The target was the Macro domain of the uncharacterized protein TM_0508 from Thermotoga maritima.

Target sequence: AEVRKELEYKGKKIRIVKGDITREEVDAIVNAANEYLKHGGGVAGAIVRAGGSVIQEESDRIVQERGRVPTGEAVVTSAGKLKAKYVIHTVGPVWRGGSHGEDELLYKAVYNALLRAHELKLKSISMPAISTGIFGFPKERAVGIFSKAIRDFIDQHPDTTLEEIRICNIDEETTKIFEEKFSV

Starting nanobody, numbered sequentially: QVQLQESGGGLEQAGDSLRLSCAASGLTFSTYTMGWFRQAPGKEREFVAYIFPNGGLAYYTNSVKGRFTISRDNAKNTVYLQMNSLKPEDTAVYYCARNKNPTGVVLRREDAYWGQGTQVTVSS

Predicted complex (target, then binder):
């Protein structure tokens, strides 16, 4: 993985990274999940292929026992063969033009992923640019929402054990937009 | 193999509260997901709740959400189930469970070591 930008906010490190999230050496990686936790393609498919079927099996059990995961919410499974200890599956919005609360839902998805890591007392998390792939959320718009959610989380949880928050994307385009536009 | 011993079951009336305890033997209790399942007569053992190793996150089956609370005390190698607002349909043998694999998160019936169970009976 290549660290393209490093910032600090109230003692917490935030890094923009170009790389394969399935190879990240952090306490938790974030999956850009759908509400049914069916991990077929994109980041979700890559996570199951690299981590193994236990991730999908645990995901299926969550949905069987608790129902679908509403957009904006996050749940946790084991990480199988991944280097991370956990996978945090967060459900970001599908972009429908911006009039269906998509900004607020993306904010919630990012915030709740951080909150799960905080509750688990983790030190590090890596997340992709949630909703900006197949779900169609505009990448530059997403940058501002990530920044606000991360800053709000840190402000509201000064006692958090999180020390490093990574935004990890495999493609150059998304990485460059975050590198150029992300600020705290 | 871990030894799990449940206690605290009994006969209660609907609306009452009851607290179950489960003492676990063995090392590394704090590295495992722990949970509770229950089995009513003639039915399969069903998931009730599980709690992450550090106690910071727990999940519940829908029928007990808001009424039951799972907790753990890693210093005492003990997991608890606080059952409030009991209903006759909560009548079952309650089993403490530990995940077989320390890296497993979601506690599934096929992945658990079991205690002997404690009977909870709720009359209307």
């Amino acid at each position: 993985a290549e660290v393209r930008k490093e910032l600090e906010y109230k003692g917490k490190k935030i890094r923009i990274v170009k790389g394969d999230i399935t190879r990240e050496e952090v306490d938790a990686i974030v999956n850009a999940a759908n509400e049914y936790l069916k991990h077929g393609g994109g980041v979700a498919g890559a996570i199951v292929r690299a981590g193994g079927s236990v991730i999908q099996e645990e995901s299926d059990r969550i949905v069987q026992e608790r129902g679908r995961v509403p957009t904006g919410e996050a749940v946790v499974t084991s990480a199988g063969k991944l280097k991370a200890k956990y996978v945090i599956h967060t459900v970001g919005p599908v972009w429908r033009g911006g009039s269906h609360g998509e900004d607020e839902l993306l904010y919630k998805a990012v915030y709740n992923a951080l909150l799960r890591a905080h509750e688990l007392k983790l030190k590090s998390i890596s997340m992709p640019a949630i909703s900006t792939g197949i779900f169609g959320f505009p990448k530059e718009r997403a940058v501002g929402i990530f920044s606000k959610a991360i800053r709000d989380f840190i402000d509201q949880h000064p006692d958090t054990t999180l020390e490093e928050i990574r935004i990890c994307n495999i493609d150059e385009e998304t990485t460059k937009i975050f590198e150029e536009k992300f600020s705290v | 193999q871990v030894q799990l011993q449940e206690s605290g079951g009994g006969l209660e009336q609907a609306g009452d509260s009851l607290r179950l305890s489960c003492a676990a033997s063995g090392l590394t209790f704090s590295t495992y997901t722990m949970g509770w399942f229950r089995q009513a007569p003639g039915k399969e053992r069903e998931f009730v709740a599980y709690i992450f190793p550090n106690g910071g996150l727990a999940y519940y089956t829908n029928s007990v959400k808001g009424r039951f609370t799972i907790s753990r005390d890693n210093a005492k190698n003990t997991v608890y189930l606080q059952m409030n607002s009991l209903k006759p349909e909560d009548t079952a043998v309650y089993y403490c469970a530990r995940n077989k694999n320390p890296t497993g998160v979601v506690l599934r019936r096929e992945d658990a070591y079991w205690g002997q169970g404690t009977q909870v009976t709720v009359s209307s």

All structures and binding outcomes described here were predicted by computation, and none was measured in an assay.

## Design 1: N54H and Y59M

The N54H/Y59M variant was set against the starting nanobody, the first incumbent, and its predicted binding was inferior. In the binder's CDR2, Asn54 had touched target Leu120 and hydrogen-bonded to its backbone, while Tyr59 had rested on target Arg66 and hydrogen-bonded to the backbone of Val76. The variant could not be placed reliably, so neither change could be singled out.

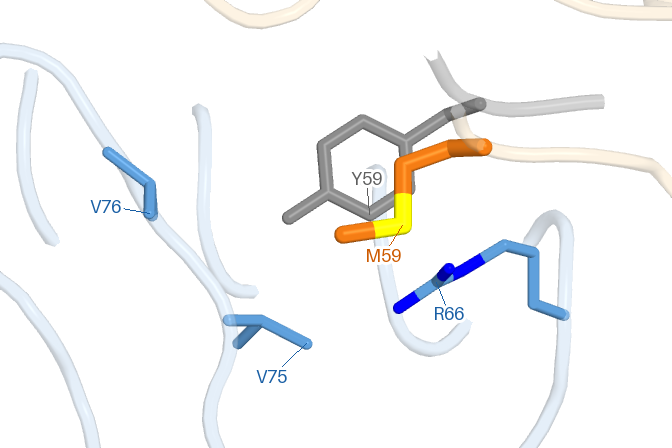
Y59M beside target Arg66, Val75 and Val76, with the old side chain gray, the new one orange and target residues blue. Each close-up shows one of several predicted models, with close polar atoms joined by dashes; only those that persist from model to model count as bonds in the text.

## Design 2: V105T

V105T left the modelled complex about as stable as before and was not kept. In CDR3, Val105 had lain against target Val76, Thr77, Ser78 and Tyr86, its backbone hydrogen-bonded to Glu58. Threonine, similar in shape but bearing a hydroxyl, lost the Val76 and Glu58 contacts and formed hydrogen bonds with Ser78, as did the backbone of binder Thr103. Gains and losses apparently balanced.

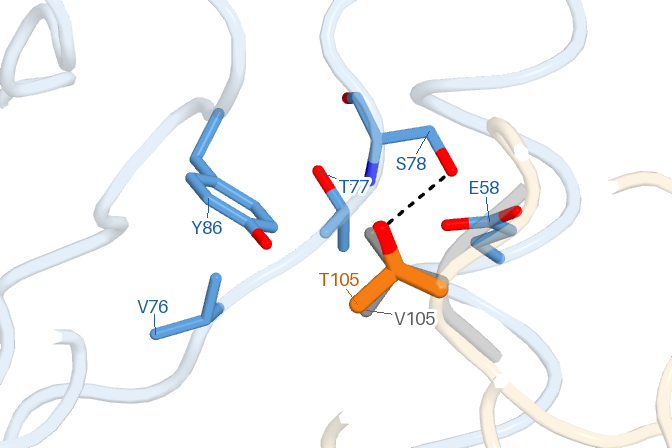
V105T with target Glu58, Val76, Thr77, Ser78 and Tyr86.

## Design 3: V105L and V106F

Against the incumbent, the V105L/V106F variant lost on predicted affinity. Binder Val106 had nestled against Glu58, Arg61 and Ile62 of a target helix, next to Val105. Both replacements were hydrophobic but larger, so crowding was plausible, although no dependable pose emerged to show it.

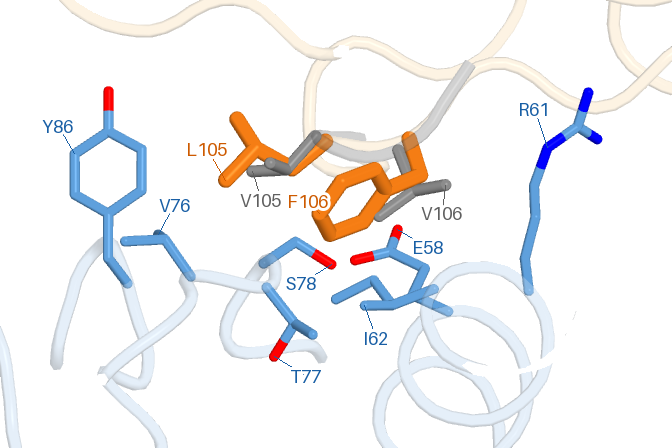
V105L and V106F among target residues including Glu58, Ile62, Val76 and Tyr86.

## Design 4: V105Y and V106N

V105Y with V106N was predicted to be unfavorable for binding. The same binder valines gave way to a bulky aromatic and a polar amide, and the pose was again uncertain. Together with the previous design, this suggested a preference for compact, branched side chains in at least one of these positions.

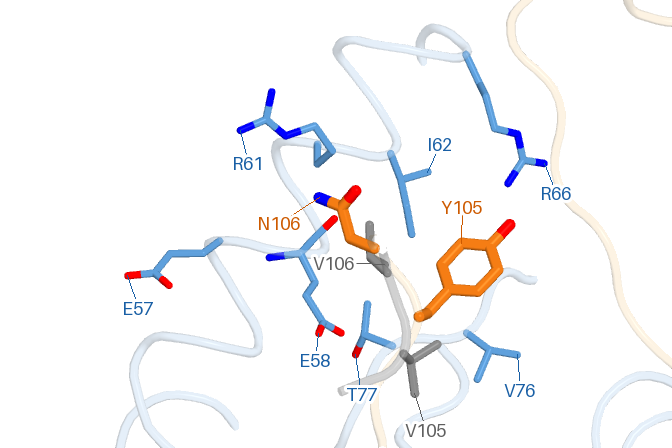
V105Y and V106N, laid onto the incumbent's pose, near target Glu58, Arg61, Ile62 and Val76.

## Design 5: Y59L

Next to the incumbent, the Y59L variant was expected to bind worse. Leucine offered neither the ring that had met target Arg66 nor the hydroxyl that could reach the backbone of Val76. It may have supplied nothing in their place, but its contacts could not be modelled with confidence.

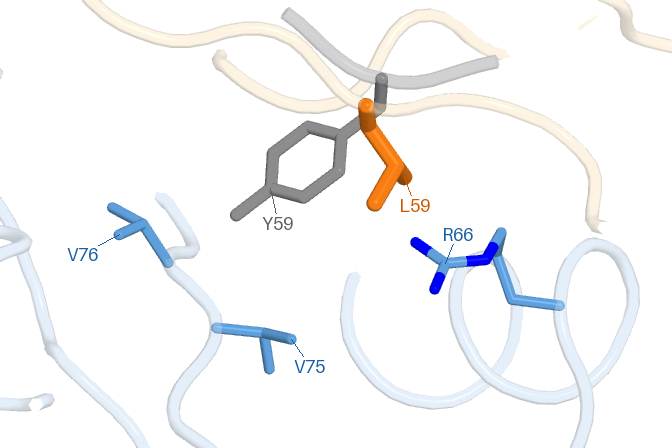
Y59L near target Arg66, Val75 and Val76.

## Design 6: Y59M and G104R

The Y59M/G104R variant proved far superior in predicted binding and became the incumbent. In CDR3, Gly104 had only grazed target Glu58 and Ser78. Arginine reached across to Val54 and formed salt bridges with Glu57 and Glu58, matching an acidic patch on the helix.

Binder Met59 gave up the hydrogen bond to target Val76 but kept Arg66 and added Val75. Target Arg66 also gained a hydrogen bond from the backbone of binder Tyr60, though it now lay near the like charge of binder Lys65. The salt bridges offered an attractive explanation, but neither change was tested alone.

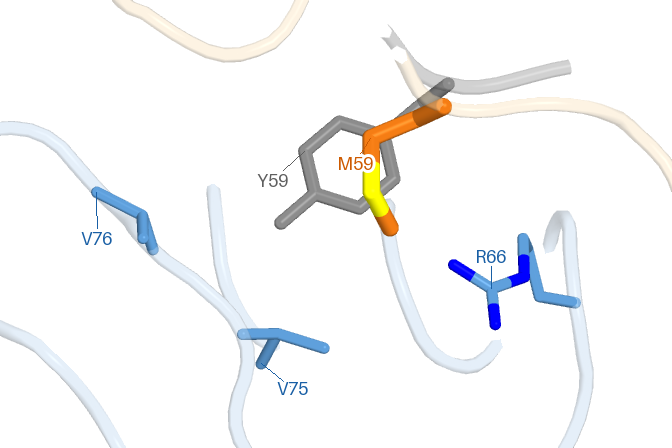
Y59M with target Arg66, Val75 and Val76.

## Design 7: T103S

T103S left the predicted stability of the complex essentially unchanged and was set aside. Both threonine and serine at this CDR3 position merely brushed target Ser78, so the missing methyl group probably had little to do at the interface.

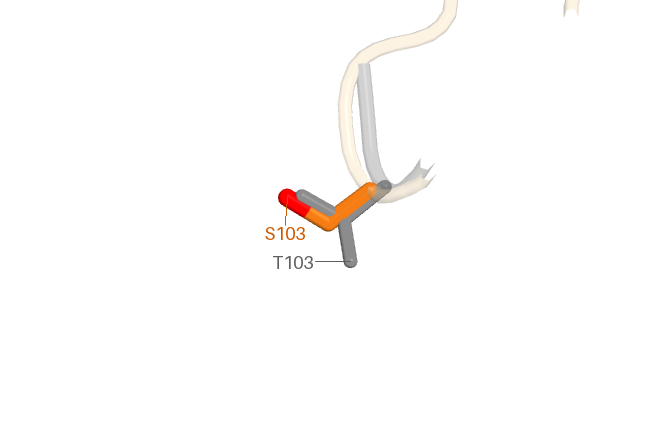
T103S, with no target residue close enough to be drawn.

## Design 8: M59E and V106H

The M59E/V106H variant lost heavily to the incumbent on predicted affinity. Binder Glu59 formed a salt bridge with target Arg66 but abandoned Val75, while His106 kept the valine's partners, Glu58, Arg61 and Ile62. Elsewhere, binder Tyr60 lost its hydrogen bond to Arg66, and binder Glu110 its salt bridge with Arg61. The new charge pair apparently could not repay these losses and the cost of partly burying polar groups.

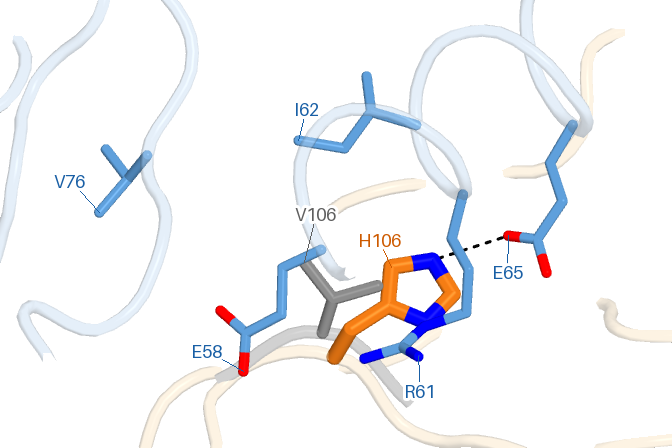
V106H with target Glu58, Arg61, Ile62, Glu65 and Val76.

## Design 9: F52H and R104K

F52H with R104K was strongly unfavorable for predicted binding. In CDR2, Phe52 had covered a hydrophobic patch formed by target Val76, Tyr86 and Leu120, for which histidine was a smaller, more polar partner. Lysine retained the charge of binder Arg104 but lacked the broad guanidinium group suited to spanning target Glu57 and Glu58. Either could have mattered, as no trustworthy pose was obtained.

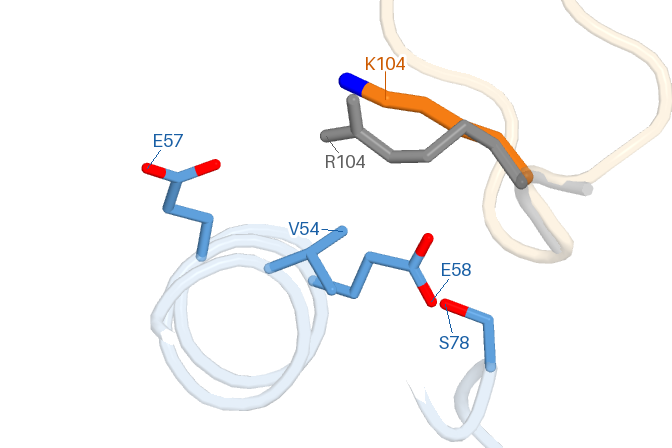
R104K near target Val54, Glu57, Glu58 and Ser78.

## Design 10: R108N

The R108N variant was predicted to bind better than the incumbent and replaced it. In the starting nanobody, Arg108 of CDR3 had formed a salt bridge with target Glu57, but in the incumbent it only pressed against the similarly charged Arg61. Neutral asparagine hydrogen-bonded to Arg61 instead, and binder Arg109 gained a salt bridge with target Glu65. Exchanging repulsion for a hydrogen bond probably contributed to the gain.

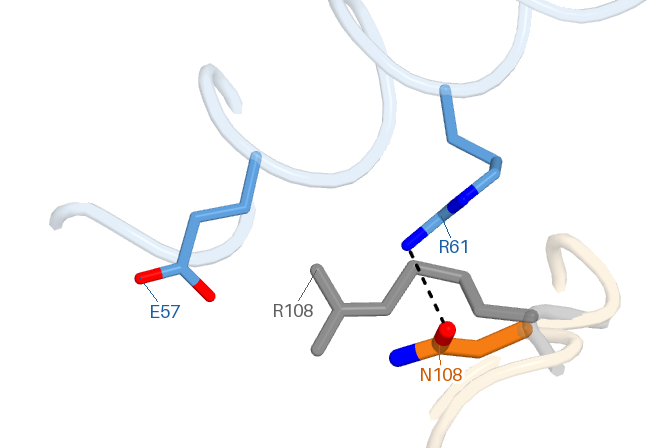
R108N beside target Glu57 and Arg61.

## Design 11: M59Y and V106I

Set against the incumbent, the M59Y/V106I variant was far inferior in modelled binding. Binder Tyr59 recovered its hydrogen bond to the backbone of target Val76 but lost Val75. Ile106 retained target Glu58 and Ile62 while losing Arg61 and Thr77. Other CDR3 contacts also disappeared: the packing of Arg104 on Glu58, the Asn108 hydrogen bond and the Arg109 salt bridge. Added packing of binder Asn54 on target Leu120 evidently did not compensate.

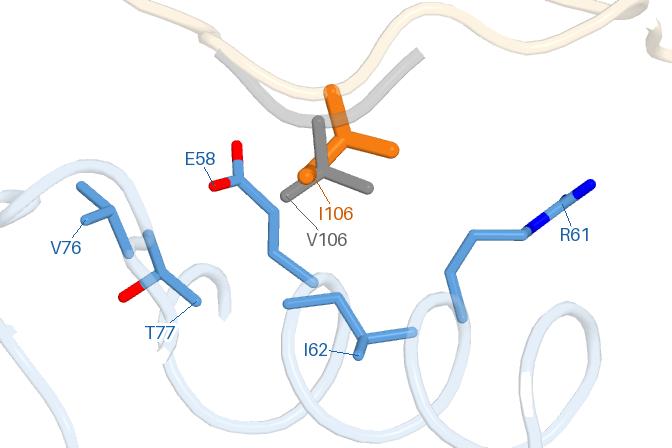
V106I with target Glu58, Arg61, Ile62, Val76 and Thr77.

## Design 12: L107I

L107I had no clear effect on the stability of the computed complex and was not retained. Either side chain at this CDR3 position scarcely reached target Arg61. Binder Tyr50 and the Val106 backbone gained hydrogen bonds to target Glu65 and Glu58, respectively, while binder Phe52 left Val76 and Leu120, and Asn54 lost its bond to Leu120. These shifts seemed to cancel.

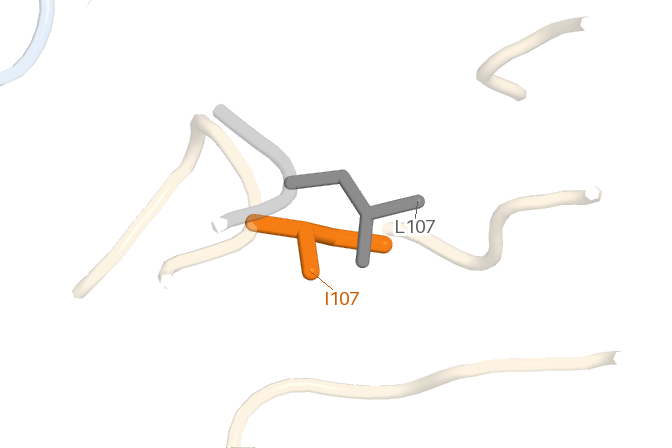
L107I, with no target residue within drawing range.

## Design 13: F52E and R109T

Against the incumbent, the F52E/R109T variant lost by a wide margin on predicted affinity. Glutamate put a charge where binder Phe52 had met the target's hydrophobic patch, and threonine removed the charge with which binder Arg109 had paired with target Glu65. Both were plausible liabilities, but the pose was too uncertain to separate them.

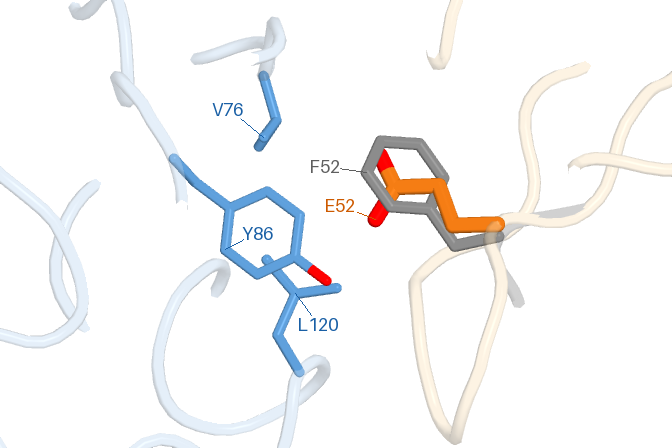
F52E, laid onto the incumbent's pose, near target Val76, Tyr86 and Leu120.

## Design 14: V106I and N108T

V106I with N108T was markedly unfavorable for computed binding. Binder Thr108 touched target Arg61 without the asparagine's hydrogen bond, and Ile106 again lost Arg61 and Thr77. As in design 11, binder Asn54 gained packing on Leu120, while Arg104 lost its packing on Glu58 and Arg109 its salt bridge. The recurrence suggested that isoleucine's extra carbon unsettled CDR3, although V106I was never tested alone.

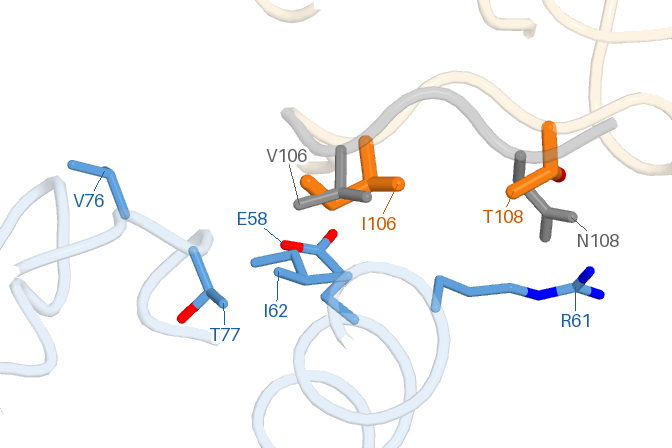
V106I and N108T near target Glu58, Arg61, Ile62, Val76 and Thr77.

## Design 15: Y50H and L107G

Next to the incumbent, the Y50H/L107G variant was expected to bind much worse. Tyr50 in CDR2 had only skimmed target Ile62, and histidine made no lasting contact. Binder Gly107, like leucine, remained marginal to Arg61. Yet binder Asn108 and Glu110 both lost their bonds to Arg61, and Arg104 its packing on Glu58. One or both of the replaced residues may therefore have supported the shape of CDR3.

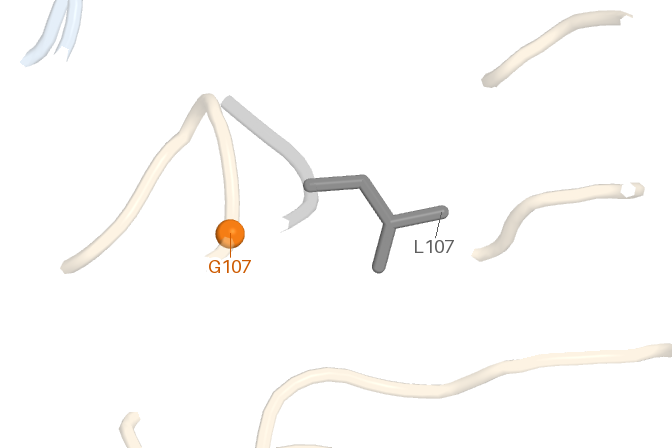
L107G, with no target residue near enough to be shown.

## Design 16: F52M

The F52M variant was inferior to the incumbent in predicted binding. Methionine met the same target residues, Val76, Tyr86 and Leu120, and binder Val105 gained contact with Val76, but binder Asn54 lost its hydrogen bond to Leu120. The contacts alone did not clearly explain the decline, though a rigid aromatic ring may have fitted this patch better than a flexible chain.

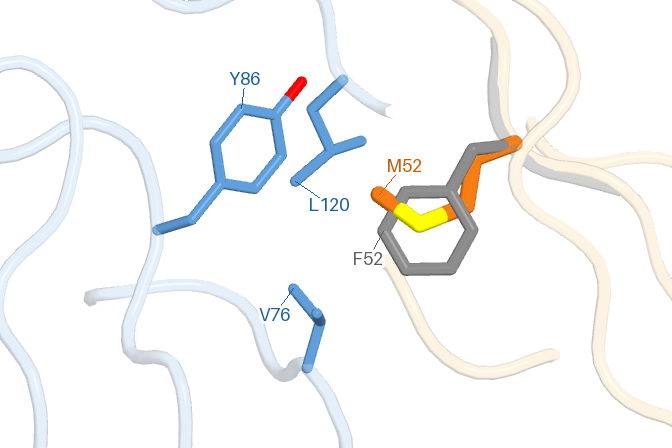
F52M against target Val76, Tyr86 and Leu120.

## Design 17: L57S and E110Q

L57S with E110Q greatly destabilized the modelled complex. In CDR2, Leu57 had spanned target Val76, Arg116, Glu119 and Leu120, whereas serine only hydrogen-bonded to Glu119 and touched Leu120. In CDR3, Gln110 lost the salt bridge to target Arg61 and found no other partner. Reduced hydrophobic cover and the missing charge pair could each have contributed.

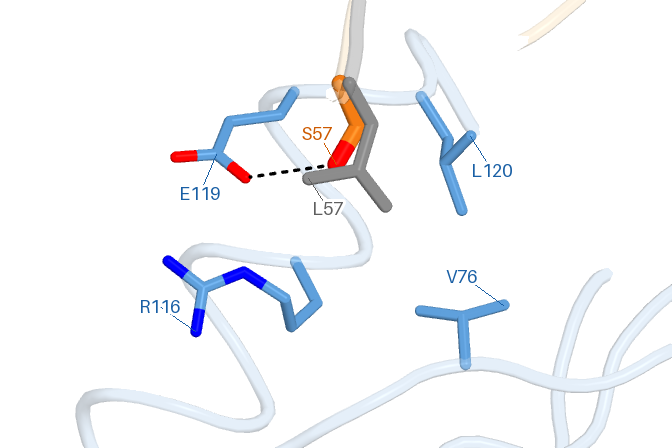
L57S with target Val76, Arg116, Glu119 and Leu120.

## Design 18: N54Q and G56Q

The N54Q/G56Q variant won on predicted affinity and became the incumbent. In CDR2, Gln54 gave up the hydrogen bond to the backbone of target Leu120 and made no persistent contact. Gln56 lay against Leu120, where glycine had hardly reached Glu119. Binder Leu57 meanwhile lost target Arg116, and Val105 lost Tyr86. The added cover on Leu120 may have helped, but the contacts explained the gain only partly.

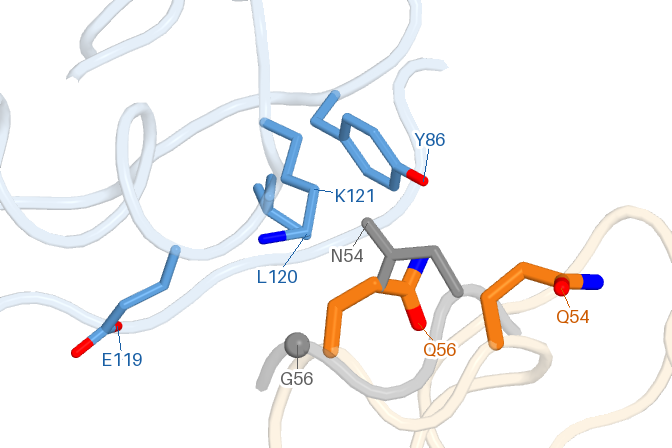
N54Q and G56Q near target Tyr86, Glu119, Leu120 and Lys121.

## The resulting design and the target's preferences

Design 18 was the best overall, carrying N54Q, G56Q, Y59M, G104R and R108N. Its predicted binding far exceeded that of the starting nanobody, and its interface was modelled with confidence.

Final sequence: QVQLQESGGGLEQAGDSLRLSCAASGLTFSTYTMGWFRQAPGKEREFVAYIFPQGQLAMYTNSVKGRFTISRDNAKNTVYLQMNSLKPEDTAVYYCARNKNPTRVVLNREDAYWGQGTQVTVSS

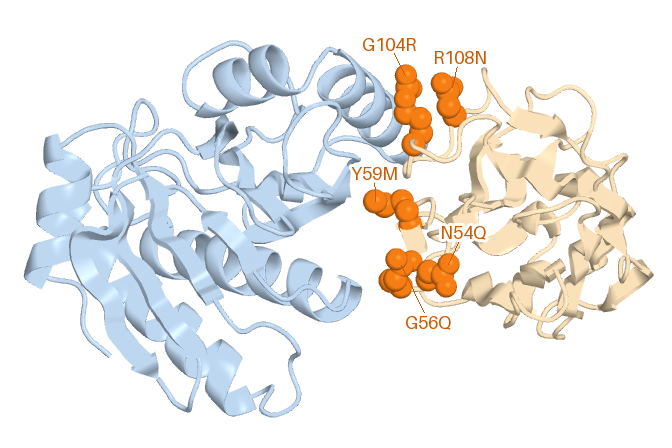
The whole final complex, with the target pale blue, the binder pale orange and side chains that differ from the start as orange spheres.

Along the target helix, the predictions favored matched charges: binder Arg104 at Glu57 and Glu58, Arg109 at Glu65, and Glu110 with a neutral hydrogen-bonding Asn108 at Arg61. They favored compact residues in between, with valine or threonine at binder position 105 near Thr77 and Ser78, and valine at 106 against Ile62. Framework Phe37 and Phe47 also rested on target Glu65 but were never varied.

Over target Val76 and Leu120, the predictions favored aromatic Phe52 and aliphatic Leu57, with Gln56 adding cover, while binder Met59 suited Val75 and Arg66 when accompanied by Arg104. They disfavored arginine at binder position 108, methionine at 52 and, in the starting background, leucine at 59. Evidence from paired changes also argued against enlarging 105 or 106, placing polar residues at 52 or 57, and trimming the seemingly peripheral Tyr50 and Leu107 together.